# Substitutions in a minibinder against an archaeal lipoate–protein ligase

The binder covers a patch of an archaeal lipoate–protein ligase made up of a β-sheet face, neighbouring loops and a helix. The sheet is largely hydrophobic, with charged side chains around it. The binder, 76 residues long, meets this surface with its first and third helices and a loop.

Target sequence: MRTITHVYKPKDGKMIRVILALDNGKISKVVFAGDFFIDPPEKIKELENTLNGKGIEEALHLIETLLGEKVNLIGCSIEDFKKALHEAYTKSRA

Starting binder: MSNKEILKKFEQKVEEFLELMRQGKKEEAEKIAEEIYKDRPRVEKILREEYPEFYEGSGSFSSDNDLYGAVRYILQ

Backbone model:
């Protein structure tokens, strides 16, 4: 099982680092690190845990769902998270 | 103290910092932030030696929050 690290810097946002491991094309472990702030702070752990076992299409949808309500996201957007994960996923397949 | 215990302590300090900031306790948060800063070189040494893959494409972590994420990944 290979862990990859991908850094995504949105043009007008804070850097997001995705640390990702796949198992049979599905997420086995993921963390979103970087310079953004999320309130409540535990939301990032909830997202990371929820993405376990998911394929990329479902994972991108879950990002919208879980970050789209009752979350204050500072320094980056939901779209930034989706792009960061998608790029990391693409990198892990290469 | 083992490397895993050092990482866990760092993780706990960052989480304490975040909670203090959420509560508006800026002076207490700044005190913890100073402790986090002092602990950072040892945490980075552990990551460079045991998890060099986290430095692929980048020579460093950009902030304590960035490093915190890597530590969370290891401890999961």
């Amino acid at each position: 099982m290979r862990t990859i690290t991908h850094v995504y810097k949105p043009k007008d946002g804070k850097m997001i680092r995705v640390i990702l491991a796949l198992d049979n094309g599905k997420i086995s472990k993921v963390v979103f690190a970087g310079d953004f702030f999320i309130d409540p702070p535990e939301k990032i752990k909830e997202l990371e845990n929820t993405l376990n076992g998911k394929g990329i299409e479902e994972a991108l949808h879950l990002i919208e769902t879980l970050l789209g309500e009752k979350v204050n996201l500072i320094g980056c957007s939901i779209e930034d998270f989706k792009k960061a994960l998608h790029e990391a996923y693409t990198k892990s397949r290469a | 103290m083992s490397n895993k215990e050092i990482l866990k302590k760092f993780e706990q300090k960052v989480e304490e910092f975040l909670e203090l900031m959420r509560q508006g306790k800026k002076e207490e948060a700044e005190k913890i932030a100073e402790e986090i800063y002092k602990d950072r070189p040892r945490v980075e040494k552990i990551l460079r030696e045991e998890y060099p893959e986290f430095y692929e494409g980048s020579g460093s972590f950009s902030s304590d929050n960035d490093l915190y994420g890597a530590v969370r990944y290891i401890l999961q």

All structures and binding effects here are computed, not measured. Each mutant is compared with the parent sequence, meaning the best design so far.

## 1. Arg72His

The takeaway for Arg72His is that predicted binding deteriorates. In the binder's third helix, Arg72 packs against target Val31 and Lys45, hydrogen-bonds to the Phe32 backbone and forms a salt bridge with Glu48. Histidine only grazes this site, probably because it is shorter and mostly uncharged.

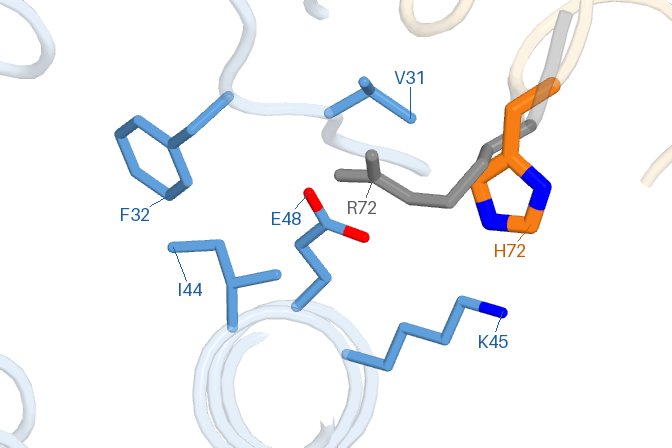
Arg72His beside target Val31, Phe32, Lys45 and Glu48, with the old side chain gray, the new one orange and target residues blue. Each close-up shows one of several predicted models, with close polar atoms joined by dashes; only those that persist from model to model count as bonds in the text.

## 2. Asn65Asp

With Asn65Asp, predicted binding goes down. Asn65, also in the third helix, hydrogen-bonds to the backbone of target Gly34 and Phe36. Aspartate loses these bonds, plausibly because it has no amide NH₂ to donate to backbone carbonyls.

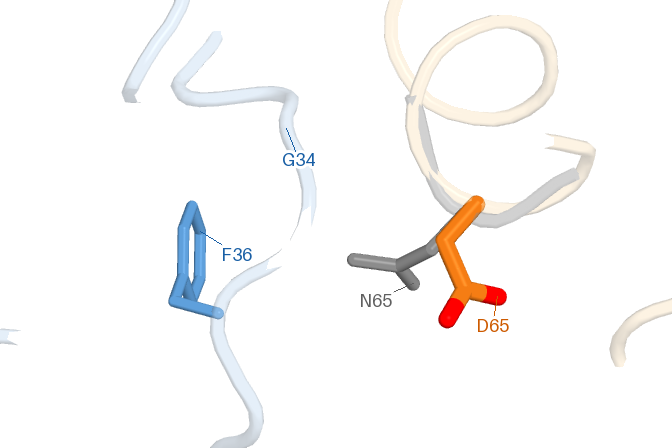
Asn65Asp beside target Gly34 and Phe36.

## 3. Glu15Thr + Ser62Tyr + Gly69Phe

The computed verdict on Glu15Thr + Ser62Tyr + Gly69Phe is much worse binding. In the parent sequence, first-helix Glu15 pairs with target Lys45, loop Ser62 hydrogen-bonds to Asp35, and third-helix Gly69 lies near Val31 and Ala33. The mutant cannot be placed reliably on the target. Crowding by the new rings is possible, but no substitution can be singled out.

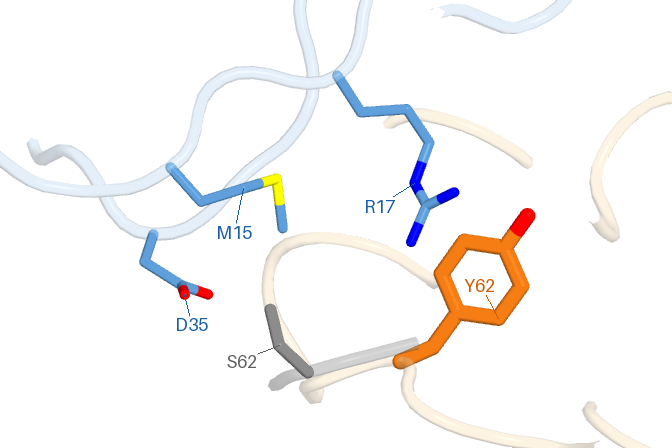
Ser62Tyr near target Met15, Arg17 and Asp35, with the mutant laid onto the earlier pose.

## 4. Asp64Ala

In our computational screen, Asp64Ala is predicted to strengthen binding. Neither side chain makes lasting contact with the target, so contacts do not explain the gain. Alanine favors helices and may steady the binder's third helix. Ala64 enters the parent sequence.

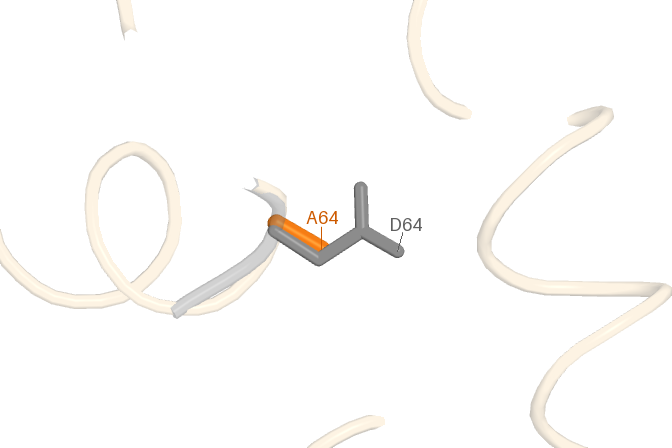
Asp64Ala, with no target residue near enough to draw.

## 5. Tyr73His

Tyr73His gives a large predicted loss of affinity. From the third helix, Tyr73 lies against target Thr3, Ile19, Lys29 and Val31, hydrogen-bonding to Thr3 and, through its backbone, to Lys29. The mutant has no dependable binding mode. A smaller, more polar ring probably covers this hydrophobic patch poorly.

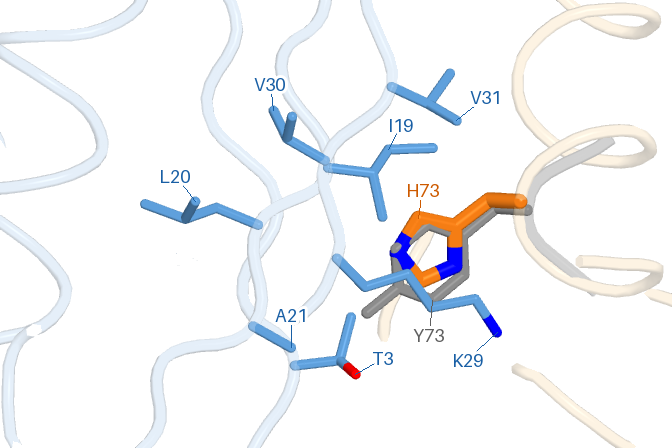
Tyr73His among target Thr3, Ile19, Lys29 and Val31.

## 6. Phe54Ala

Phe54Ala seems to do little to predicted binding. The loop's Phe54 rests on target Ile19, whereas alanine only skims Ile19 and Thr5. Binder Ser60 loses its backbone hydrogen bond to target Arg17, while binder Gln76 gains a bond to the Val30 backbone, perhaps compensating. Phe54 stays.

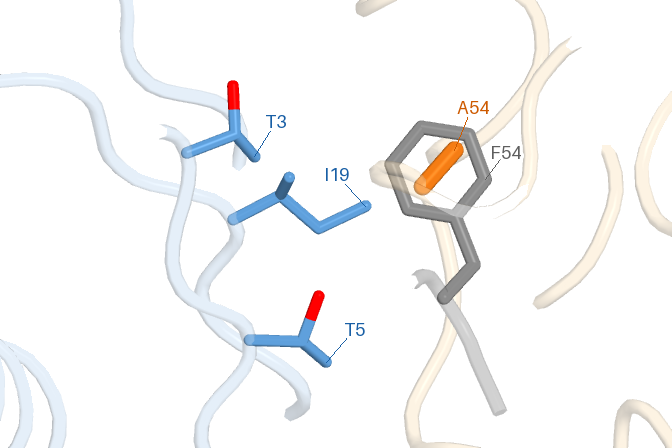
Phe54Ala near target Thr3, Thr5 and Ile19.

## 7. Phe61Asp

For Phe61Asp, the takeaway is that predicted binding holds about steady. Phe61 leans on target Arg17, but aspartate finds no stable partner. The binder's loop appears to adapt: Ser60 and Ser62 lose their hydrogen bonds to the target, while Tyr55 takes over packing against Arg17. The substitution is not kept.

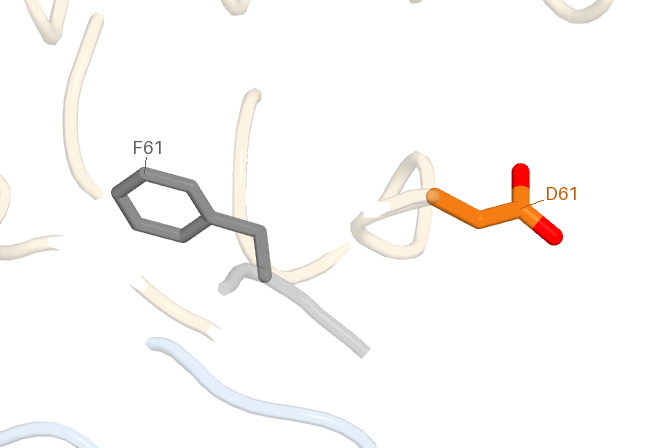
Phe61Asp, with the old binder laid onto the new pose and no target residue near enough to draw.

## 8. Tyr73Gly

With Tyr73Gly, predicted binding drops steeply. The backbone hydrogen bond to target Lys29 survives, but the ring's packing and the bond to Thr3 disappear. Together with the histidine result, this suggests that the sheet needs a large hydrophobic side chain here. Glycine may also loosen the helix.

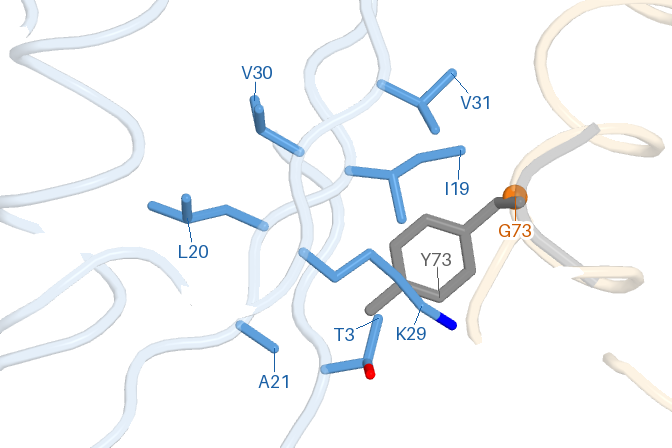
Tyr73Gly among target Thr3, Ile19, Lys29 and Val31.

## 9. Arg72Lys

The verdict on Arg72Lys is far weaker predicted binding. Lysine retains the salt bridge with target Glu48 and the packing against Lys45, yet loses Val31 and the Phe32 backbone bond. Charge alone therefore seems insufficient. Arginine's flat guanidinium group can donate hydrogen bonds in several directions, which may be what this site requires.

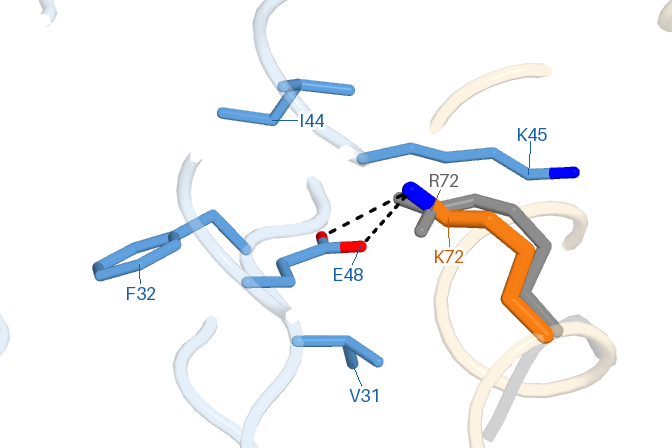
Arg72Lys beside target Val31, Phe32, Lys45 and Glu48.

## 10. Tyr73Trp

Our screen predicts that Tyr73Trp strengthens binding. Tryptophan gives up the hydrogen bond to target Thr3, keeps tyrosine's other contacts and extends to Leu20, Ala21 and Val30. Binder Arg72 also picks up packing against target Ile44. Broader coverage of the sheet apparently outweighs the lost bond, and Trp73 is carried forward.

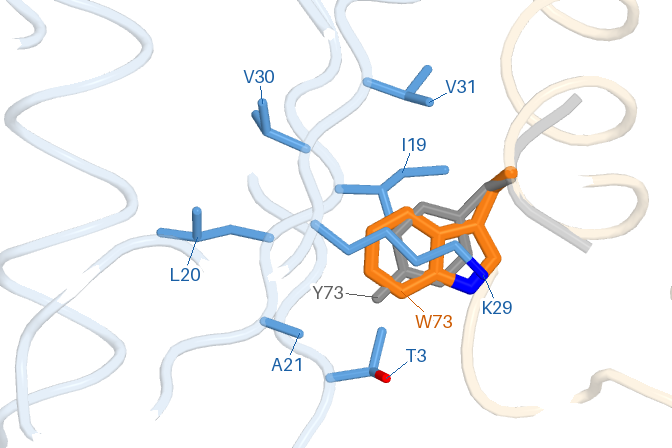
Tyr73Trp among target Thr3, Ile19, Leu20, Ala21, Lys29, Val30 and Val31.

## 11. Val14Met

Val14Met brings a large predicted affinity loss. Neither residue at this first-helix position holds a contact with the target, yet binder Arg72 stops packing against target Val31, Ile44 and Lys45. The longer methionine may disturb how the binder's helices fit together, shifting the interface indirectly.

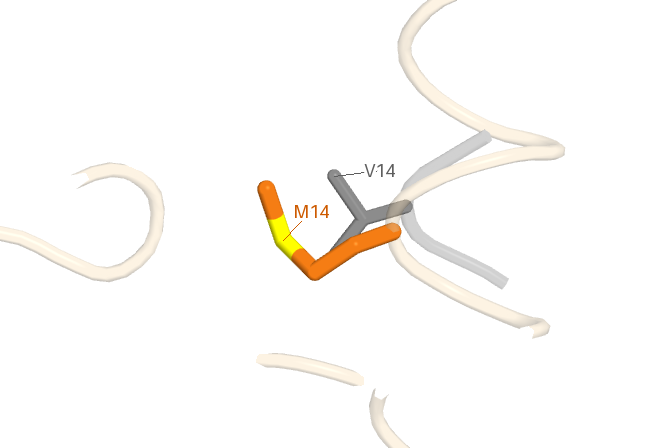
Val14Met, with no target residue near enough to draw.

## 12. Phe54Ala

Phe54Ala, now made alongside Trp73, seems to hurt predicted binding. Packing against target Ile19 again fades, and this time binder Phe61 also leaves target Arg17. New contacts from binder Glu53 and Gln76 evidently fall short of compensating. A substitution that is neutral in one parent sequence can be costly in another.

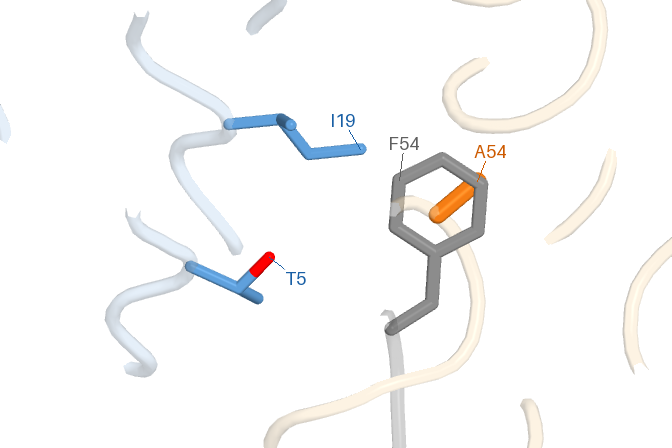
Phe54Ala near target Thr5 and Ile19.

## 13. Phe61Met + Ser62Phe + Gly69Arg

The takeaway for Phe61Met + Ser62Phe + Gly69Arg is that predicted binding deteriorates severely. The substitutions replace the ring on target Arg17, the hydroxyl bonded to Asp35 and the glycine facing Val31 and Ala33, and no trustworthy complex emerges. As in mutant 3, binder positions 62 and 69 both become bulky, hinting at limited room without showing where.

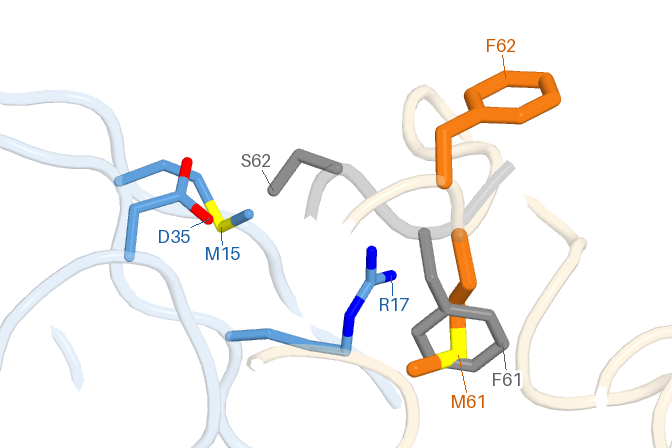
Ser62Phe and Phe61Met near target Met15, Arg17 and Asp35, with the mutant laid onto the earlier pose.

## 14. Glu11Gln + Glu15Asp + Asp66Gln

With Glu11Gln + Glu15Asp + Asp66Gln, predicted binding falls sharply. In the first helix, Gln11 loses the salt bridge to target Lys45, while Asp15 preserves its own. In the third, Gln66 trades a salt bridge with target Arg17 for a hydrogen bond and no longer bonds to the Gly34 backbone. Binder Ser62 and Asn65 lose their bonds to the same target loop. The polar network thins, though the cost cannot be assigned to one substitution.

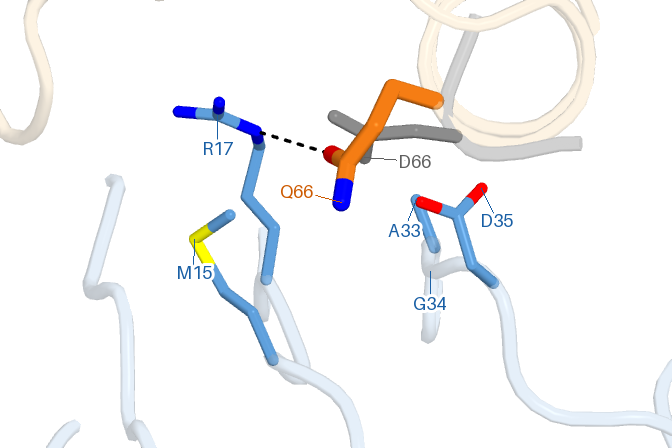
Asp66Gln near target Arg17, Gly34 and Asp35.

## 15. Asp66Glu

The computed verdict on Asp66Glu is roughly steady binding. Glutamate still packs against target Gly34 but loses the bonds to its backbone and the Arg17 salt bridge. It also escapes aspartate's close approach to the like-charged Asp35. That relief, with new contacts such as binder Ser63 against Asp35, may offset the losses. Asp66 stays.

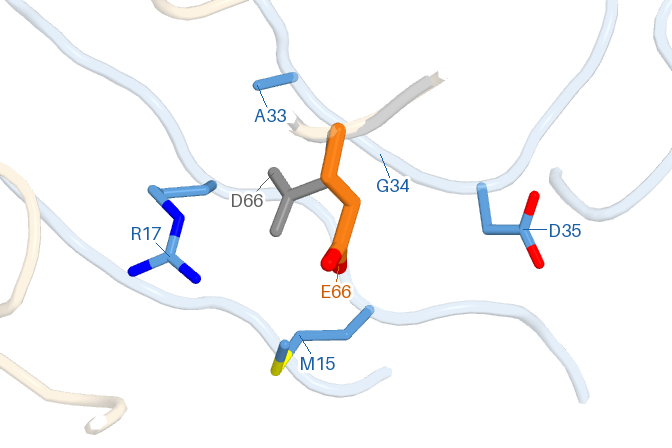
Asp66Glu near target Arg17, Gly34 and Asp35.

## 16. Phe54His

In our screen, Phe54His is predicted to weaken binding greatly. Histidine packs against target Thr3 instead of Ile19, and binder Arg72 loses touch with target Ile44. Since alanine costs less, lost packing is unlikely to be the whole explanation. A polar ring may be actively unfavorable beside this hydrophobic patch.

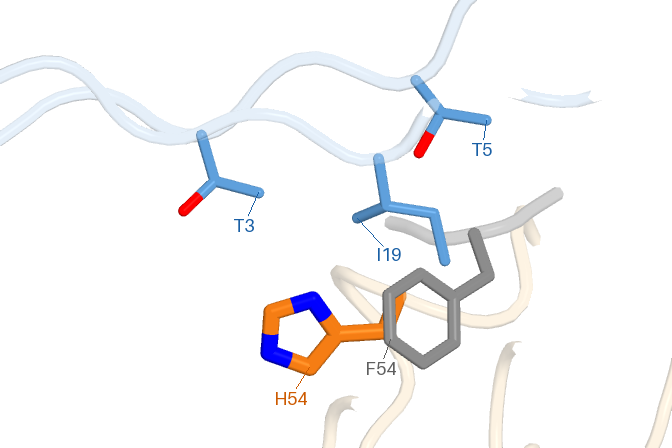
Phe54His near target Thr3, Thr5 and Ile19.

## 17. Arg22Leu

Arg22Leu leaves predicted affinity near parity. This first-helix arginine forms salt bridges with target Asp39 and Glu42 in the starting design, but in the current parent sequence it only brushes Asp39 and Pro41. Leucine does the same, so little appears to be lost or gained. It is not adopted.

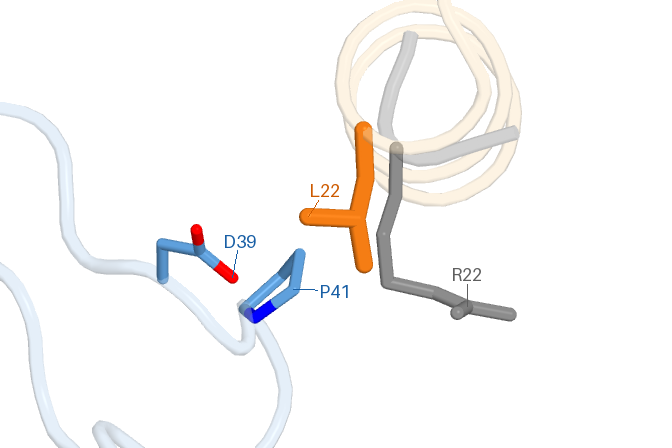
Arg22Leu near target Asp39 and Pro41.

## 18. Phe17Tyr + Arg22His + Phe61Thr

Phe17Tyr + Arg22His + Phe61Thr seems to help predicted binding. His22 hydrogen-bonds to target Asp39 and packs against Asp39, Pro40 and Pro41, where arginine made only glancing contact. First-helix position 17 stays clear of the target. Thr61 lets go of target Arg17, and binder Tyr55 again fills in. His22 offers the most visible explanation, but no mutant isolates it. All three substitutions are kept.

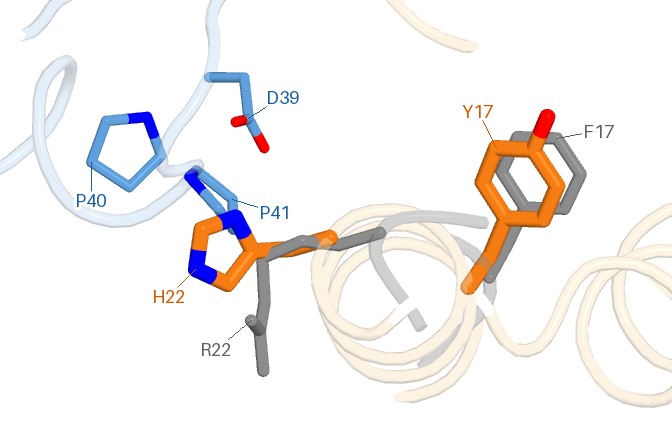
Arg22His and Phe17Tyr, with target Asp39, Pro40 and Pro41.

## The resulting design

Mutant 18 is the best overall, carrying Phe17Tyr + Arg22His + Phe61Thr + Asp64Ala + Tyr73Trp. It is predicted to bind far better than the starting design, and its interface is modelled with confidence.

Final binder: MSNKEILKKFEQKVEEYLELMHQGKKEEAEKIAEEIYKDRPRVEKILREEYPEFYEGSGSTSSANDLYGAVRWILQ

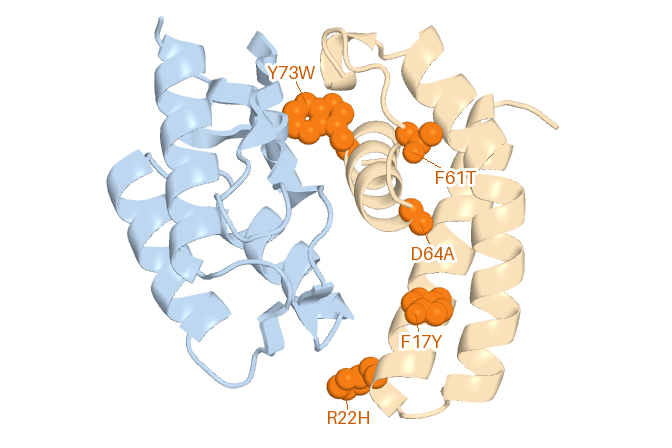
The final complex, with the target pale blue, the binder pale orange and side chains that differ from the start as orange spheres.

## What this target wants from a binder

The predictions favor a large hydrophobic ring at binder position 73, with tryptophan the best tried, spread over the target's sheet around Ile19 and Val31. They favor arginine at 72, linking the target's Phe32 backbone to Glu48, and asparagine at 65 for the Gly34 and Phe36 backbone. With Trp73 present, phenylalanine is preferred at 54, against target Ile19.

Binder position 66 accepts either acidic residue, and position 61 needs no ring. Alanine is favored at 64. Histidine at 22 fits the target's Asp39–Pro41 stretch, although its benefit is seen only in combination.

The predictions argue against histidine at binder positions 54, 72 and 73, lysine at 72, glycine at 73, aspartate at 65 and methionine at 14. Enlarging 62 and 69 together also looks risky, as does changing the acidic residues at 11, 15 and 66 all at once.